Reading side-chain swaps in a minibinder for a sulfur carrier protein

The starting design is a helical minibinder of 94 residues, modelled against the strands and loops of the molybdopterin synthase sulfur carrier subunit from Pseudomonadota. However believable they seem, all structures and binding effects here are computed, not measured.

Target sequence: MNITVRYFASIREAMGTSSESLTTMATTVGALREELMARSEAAANALAHGKAVRMALNQEMCQGDAALKAGDEVAFFPPVTGG

Starting design: SLEEKIVAEKAKEYMFGHLFLYFAYAGEGDEKKAEKAKKIVVREMNEHFDALEKVTKNKKVLKQIKKIRKLLSEKDPDINKVYKEFVKLSKLLQ

Structure prediction before any mutation:
């Protein structure tokens, strides 16, 4: 399926881009996160499970179990405050 | 109470996320996504406030919630003001 991924703030800096389109076999946001982590050391560090990475699916805050559909937009960003 | 802490932590995590997305899209000049994000902030924040009001007796928290609800009820809410008042609320929830 084809999806769009958005990266914000420090994650955008680490990934070297604010956005990318990709074809994935991942069926959930969490599976997509794992796929991205496997692509490079920078991505693995930026999206590491030990970091408080926030996720949104089509602008709705979500957890890794959120289901993906073709044409979806997934956002990854760091905690803004106290979080 | 444990229930109050769980509800408060979820409210802080989700609302700071939605506020962040609003400011991110507005800062990029993406009017359509910024307007969608604003509607989500209004809807979600009122839902989290509904949950908080059921579990807390803290008068300072309840007063701050009422202040923010008034801002959210405006015809075109000022998300900058909402953010500033929500930060104050988040400190009361610690």
């Amino acid at each position: 399926m084809n999806i769009t991924v958005r990266y914000f703030a420090s994650i955008r800096e680490a990934m070297g881009t604010s956005s990318e389109s990709l074809t994935t076999m991942a069926t959930t946001v969490g599976a997509l996160r794992e796929e991205l982590m496997a692509r490079s050391e920078a991505a693995a560090n930026a999206l590491a499970h030990g970091k408080a990475v926030r996720m949104a699916l089509n602008q709705e805050m979500c957890q890794g179990d959120a289901a993906l559909k073709a044409g979806d937009e997934v956002a990854f960003f760091p905690p803004v405050t106290g979080g | 109470s444990l229930e109050e802490k769980i509800v408060a932590e979820k409210a802080k995590e989700y609302m700071f996320g939605h506020l962040f997305l609003y400011f991110a899209y507005a800062g990029e000049g993406d009017e359509k996504k910024a307007e969608k994000a604003k509607k989500i902030v209004v809807r979600e924040m009122n839902e989290h406030f509904d949950a908080l009001e059921k579990v807390t007796k803290n008068k300072k928290v309840l007063k701050q919630i009422k202040k923010i609800r008034k801002l959210l009820s405006e015809k075109d809410p000022d998300i900058n003001k909402v953010y500033k008042e929500f930060v104050k609320l988040s400190k009361l929830l610690q």

The binder's first helix supplies most of the interface. Its Phe20, Leu21, Ala24 and Tyr25 cover a patch around target Phe8 and Phe77, its Tyr14 and His18 lie against target Met61, and its Glu28 pairs with target Arg6. The second helix runs beside the target loop containing Asn58, Gln59 and Glu60. Each candidate is built from and compared with the running best, initially this design.

What happens with F16Y+G17T+E28K, all in the first helix? The candidate scores far below the start. Beforehand, binder Phe16 rests on target Thr81, Gly17 grazes target Met61 and Phe77, and Glu28 forms a salt bridge with target Arg6. The variant has no reliable placement, so explanations are inferences: lysine would face a like charge, and threonine may need more room than glycine leaves.

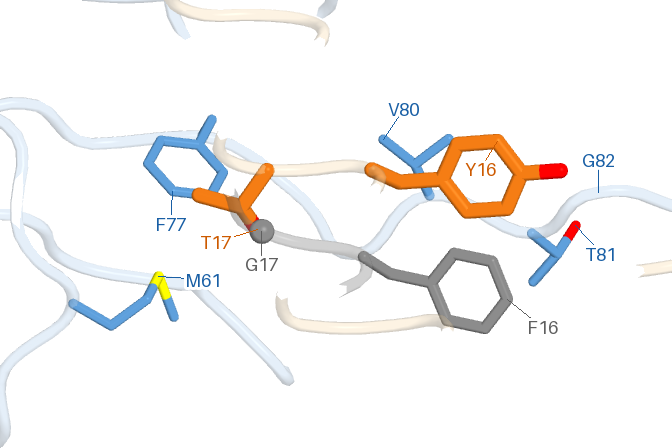
F16Y and G17T near target Met61, Phe77 and Thr81, with old side chains in gray, new ones in orange and target residues in blue. In every panel, a dashed line is a polar contact in that particular model; the text counts only contacts that most of the models share.

How does G17S+F20V+E28Q fare on the same helix? Predicted binding is much weaker, and no dependable pose emerges. Binder Phe20 originally meets target Phe8, Phe77 and Val80, a hydrophobic cluster that valine probably cannot span. Glutamine also gives up the charge facing target Arg6, while serine adds bulk at binder position 17. Any of these could contribute.

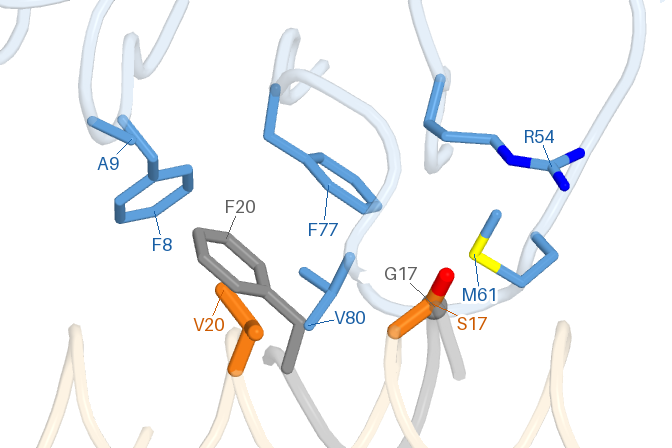
F20V and G17S beside target Phe8, Met61, Phe77 and Val80.

What about Y14F+F20Y+K36A, spread over the first two helices? This is a predicted loss. Binder Tyr20 keeps the partners of the old phenylalanine. Phe14, however, lacks the hydroxyl for the hydrogen bond to target Gln63 and also leaves target Met61. Binder Ala36 still touches target Gln59 but loses the lysine's bond to the target Asn58 backbone. The missing bonds may matter, though so may a new hydroxyl in a hydrophobic patch.

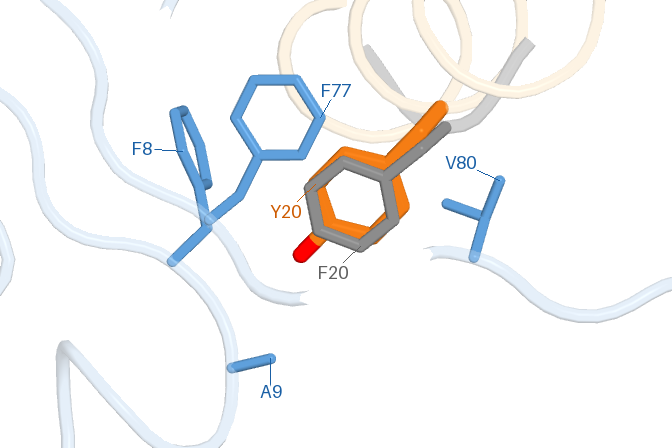
F20Y among target Phe8, Ala9, Phe77 and Val80.

Where does the first-helix pair H18Q+L21I land? It scores above the start and becomes the running best. Binder His18 lay against target Glu60 and Met61; Gln18 keeps those contacts and adds hydrogen bonds to the backbone of target Gln59 and Met61. An amide can both donate and accept, which suits an exposed loop backbone. Binder Ile21 touches target Gln59 and Phe77 as leucine did. Elsewhere, binder Tyr25 gains a hydrogen bond to target Arg6, while Lys36 loses its bond to target Asn58. The glutamine's bonds are a plausible explanation, but the swaps are not tested separately.

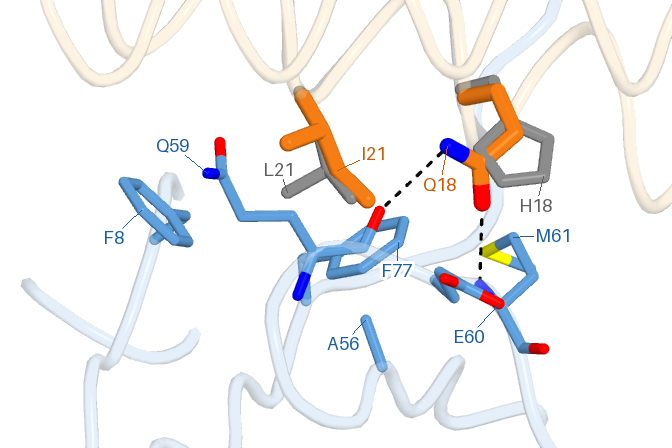
L21I and H18Q alongside target Gln59, Glu60, Met61 and Phe77.

With those swaps carried forward, what does A24Y+I40E do? It brings a large predicted loss. In the running best, binder Ala24 sits against target Phe8, and Ile40, on the second helix, lies against target Gln59 and Glu60. The candidate cannot be placed with confidence. Tyrosine may be too large for the alanine's space, and the new glutamate may repel target Glu60.

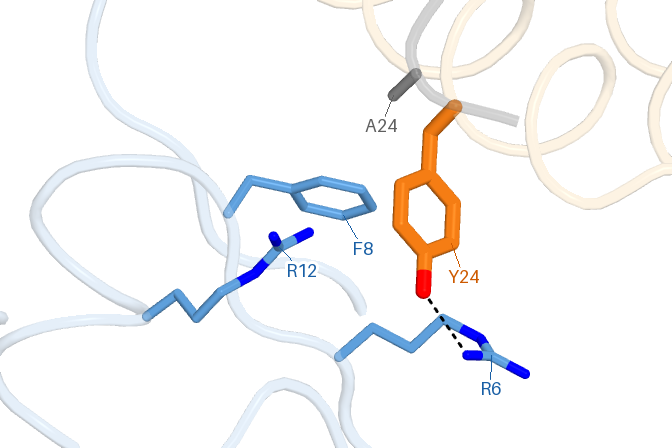
A24Y near target Arg6, Phe8 and Arg12.

How does E28D+K33E+K36G compare? It is far inferior by the score. Binder Asp28 keeps the salt bridge to target Arg6 and adds one to target Arg12. On the second helix, though, Lys33 paired with target Glu73, and Glu33 now puts a like charge there. Binder Gly36 loses the contact with target Gln59 and may loosen its helix, while Tyr14 and Tyr25 lose hydrogen bonds to target Gln63 and Arg6, respectively. An added salt bridge has to be weighed against everything else that changes.

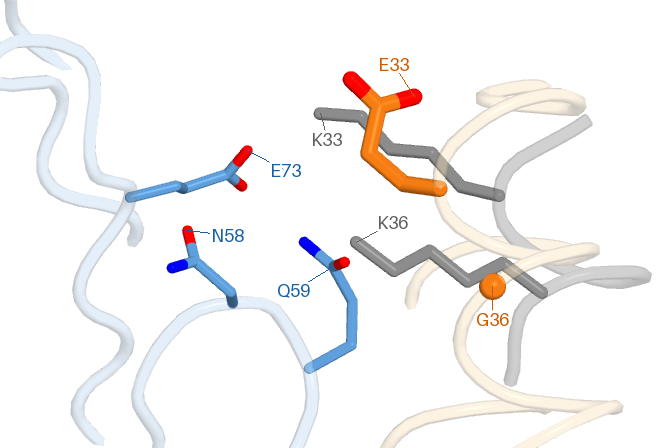
K33E and K36G beside target Asn58, Gln59 and Glu73.

What follows from F16I+Y83H, in the first and fourth helices? Predicted binding is weaker. Both positions face the target's C-terminal tail. Binder Phe16 rests on target Gly82 in the running best, whereas Ile16 meets target Val80. Binder Tyr83 brushes target Thr81 and Gly82, while His83 makes no lasting contact. Broad aromatic rings may cover this glycine-ended tail better.

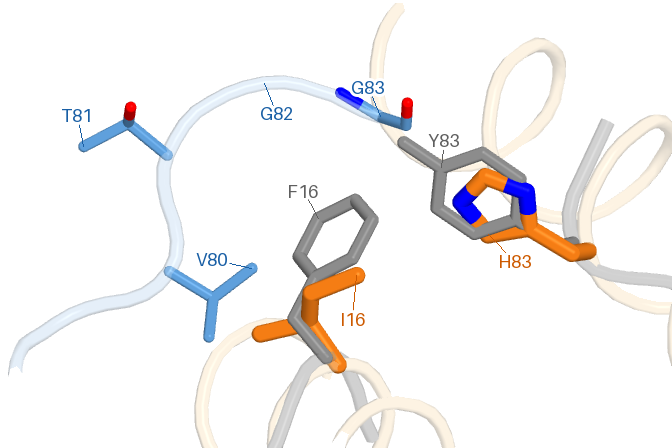
F16I and Y83H with target Val80, Thr81, Gly82 and Gly83.

And Y25Q+K36A? This candidate scores far below the running best, with its position on the target unresolved. Binder Tyr25, on the first helix, does double duty, lying against target Phe8 and Gln59 while hydrogen bonding to target Arg6 and Glu73. Glutamine probably cannot reproduce that combination of ring and reach. Shortening binder Lys36, which touches target Gln59, may add to the cost.

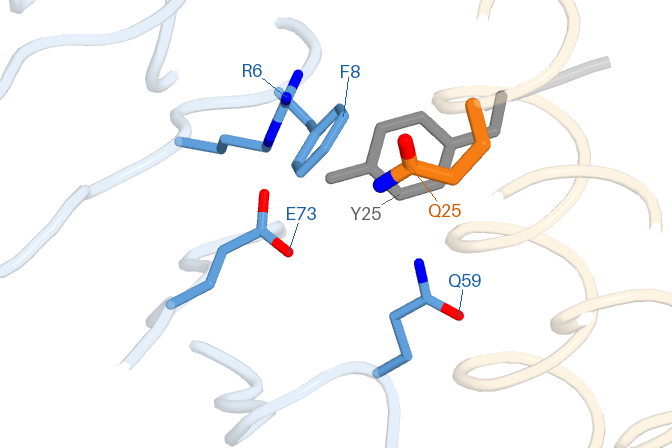
Y25Q among target Arg6, Phe8, Gln59 and Glu73.

What comes of G17I+F20E, a helical turn apart? The predicted loss is large. Binder Ile17 presses on target Arg54, Met61 and Phe77, where glycine made only glancing contact. Glu20 retains target Phe8 but loses target Phe77 and Val80, and binder Tyr14 and Gln18 lose hydrogen bonds to target Gln63 and Met61, respectively. The isoleucine may wedge the helix out of position, and a carboxylate is a poor match for a hydrophobic cluster.

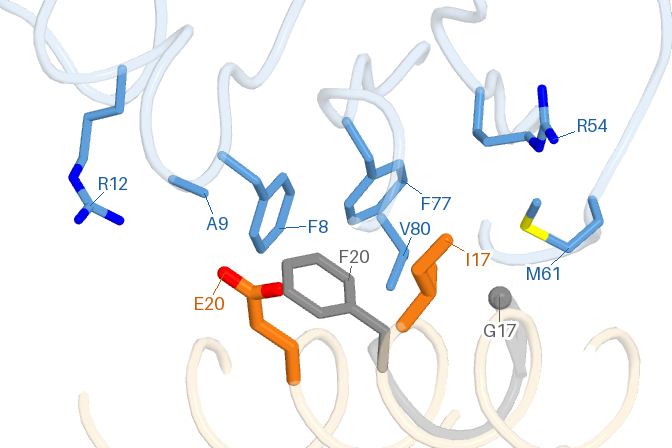
F20E and G17I near target Phe8, Arg54, Met61, Phe77 and Val80.

How does the design respond to F20P+E44D? Its predicted binding is much weaker. Binder Pro20 holds none of the phenylalanine's contacts, and proline tends to distort a helix. In keeping with that, nearby binder Glu13, Tyr14 and Phe16 all lose interactions. On the second helix, Asp44 leaves a negative charge beside target Glu60, just as Glu44 did.

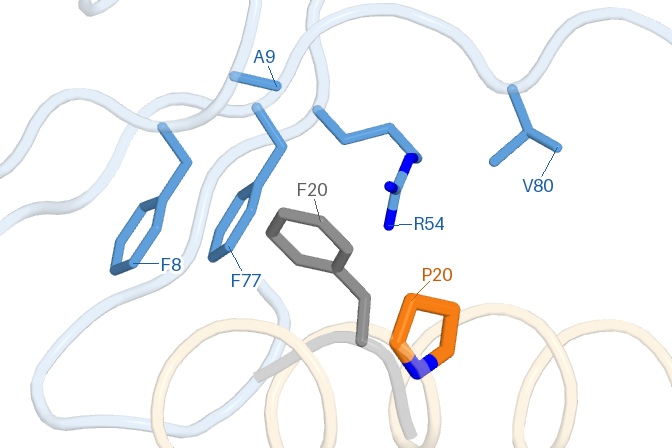
F20P with target Phe8, Phe77 and Val80.

What is the effect of I6E+E44K+S73K, one swap in each of the first three helices? It is a predicted gain, and all three swaps pass into the running best. Binder Glu44 sat close to target Glu60; Lys44 only skims that residue, so relief of repulsion is a likelier explanation than a firm salt bridge. Binder Phe16 also gains contact with target Val80. Binder positions 6 and 73 have no persistent target contact before or after, but could act through overall charge or helix stability, so the credit cannot be assigned.

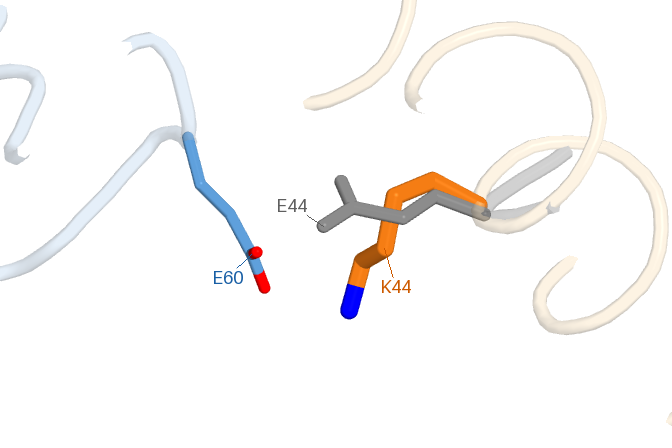
E44K and target Glu60.

Where does G17V+A24W+A37E stand? It scores far below the new running best and yields no trustworthy pose. Each swap enlarges a small binder residue near the target: Gly17 by target Met61, Phe77 and Val80, Ala24 on target Phe8, and second-helix Ala37 by target Gln59. Crowding is a reasonable inference, consistent with the earlier candidates that enlarge positions 17 or 24.

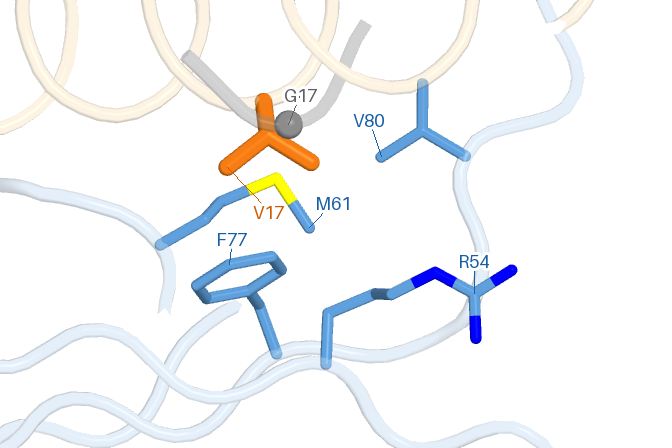
G17V beside target Arg54, Met61, Phe77 and Val80.

What does Q18V+K36M change? Predicted binding becomes far weaker, and the binder's placement is uncertain. Valine's side chain cannot make the hydrogen bonds that binder Gln18 offers the backbone of target Gln59 and Met61. Methionine keeps much of the length of binder Lys36, which lies on target Gln59, but removes a positive charge near a polar loop.

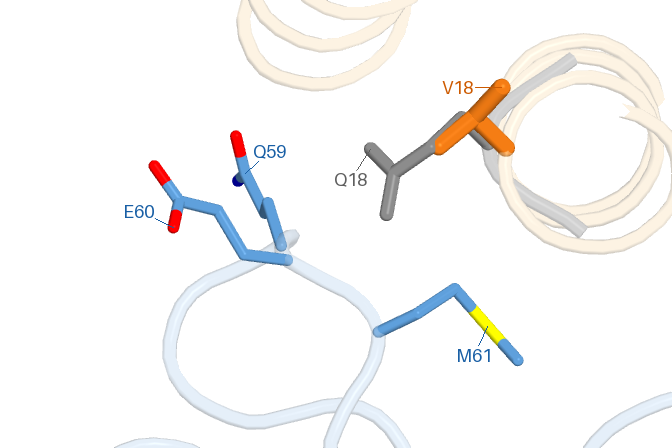
Q18V next to target Gln59, Glu60 and Met61.

How about Y14Q+A24L+R43I? By the score it is greatly inferior, with no settled pose from which to read new contacts. It replaces the binder Tyr14 that touches target Met61 and bonds to target Gln63, enlarges Ala24 against target Phe8, and removes the second-helix arginine that pairs with target Glu60. Each is a plausible cost.

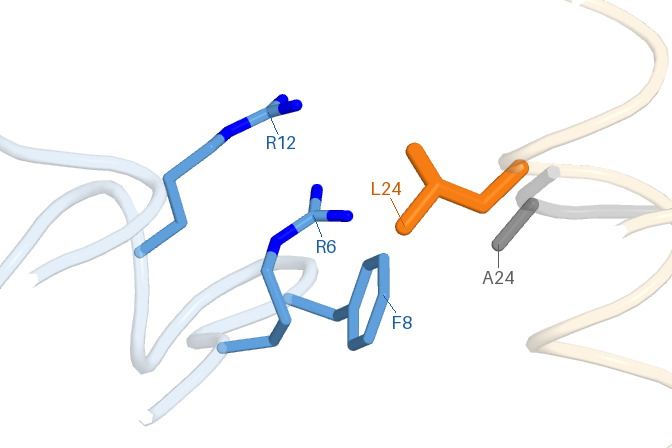
A24L near target Arg6, Phe8 and Arg12, with the variant overlaid on the earlier design's pose.

What results from A11M+Q18L+I21L in the first helix? The candidate shows a large predicted loss. Binder position 11 stays out of steady contact, and Leu21, the starting residue, adds target Phe8 to the isoleucine's partners. Binder Leu18 still touches target Met61 but gives up target Glu60 and the backbone hydrogen bonds. This again suggests that the loop favors a polar partner, although the other swaps may share responsibility.

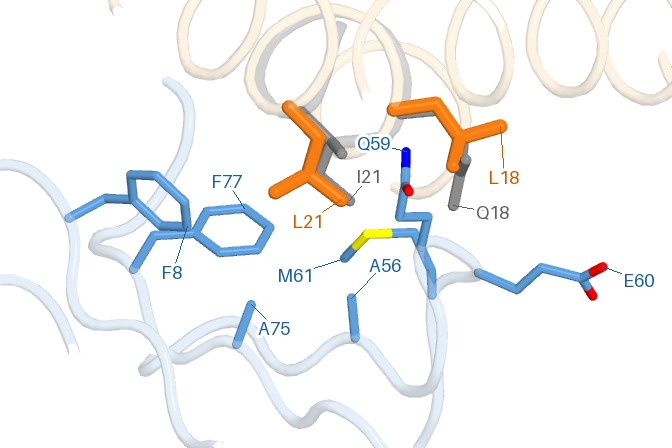
I21L and Q18L with target Phe8, Gln59, Glu60, Met61 and Phe77.

How does Q18A+Y83A fare? It scores below the running best. Binder Ala18 loses the glutamine's hydrogen bonds and hardly reaches target Met61. Binder Tyr83, which by now lies on target Gly82 and bonds to the backbone of target Gly83, becomes an alanine with no stable contact. Both losses could matter, though the contacts do not explain why this drop is smaller than those involving valine or leucine at position 18.

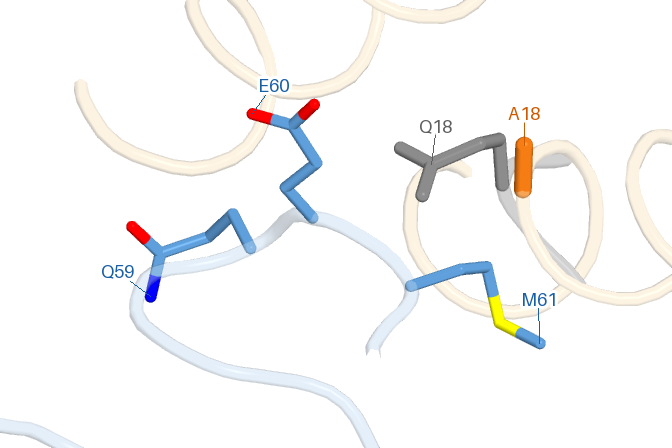
Q18A beside target Gln59, Glu60 and Met61.

The best design overall carries I6E+H18Q+L21I+E44K+S73K. It scores far above the start, and its interface is predicted with confidence.

Final design: SLEEKEVAEKAKEYMFGQLFIYFAYAGEGDEKKAEKAKKIVVRKMNEHFDALEKVTKNKKVLKQIKKIRKLLKEKDPDINKVYKEFVKLSKLLQ

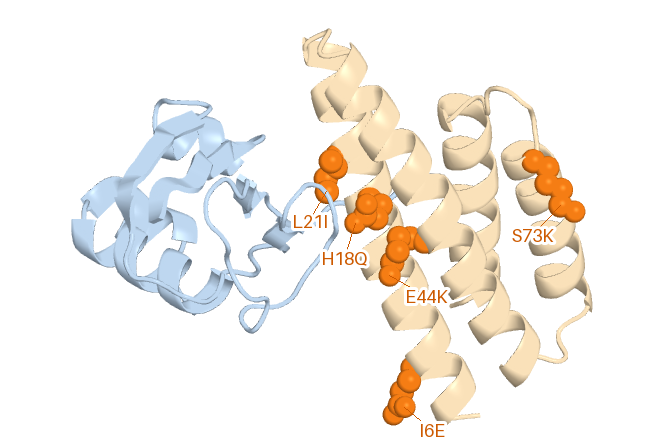
The whole final complex, with the target in pale blue, the binder in pale orange and side chains that differ from the start as orange spheres.

What this target wants must be inferred from swaps made in groups. The predictions favor a closely seated first helix, with hydrophobic Phe20 and Ile21 over the target's Phe8, Phe77 and Val80 patch, and small residues at binder positions 17 and 24. Around that core they favor hydrogen bonding side chains: binder Gln18 for the backbone of target Gln59 and Met61, Tyr14 for target Gln63, and Tyr25 for target Arg6 and Glu73. Aromatic rings at binder positions 16 and 83 cover the target's tail, while binder Lys36 and Ile40 lie along target Gln59.

The predictions also favor complementary charges, with binder Glu13 and Glu28 facing target Arg54 and Arg6, binder Lys33 facing target Glu73, and binder Arg43 and Lys44 near target Glu60. They disfavor candidates that add bulk at binder positions 17 or 24, remove the ring at 20 or 25, make 18 nonpolar, or put acidic side chains beside target Glu60 or Glu73.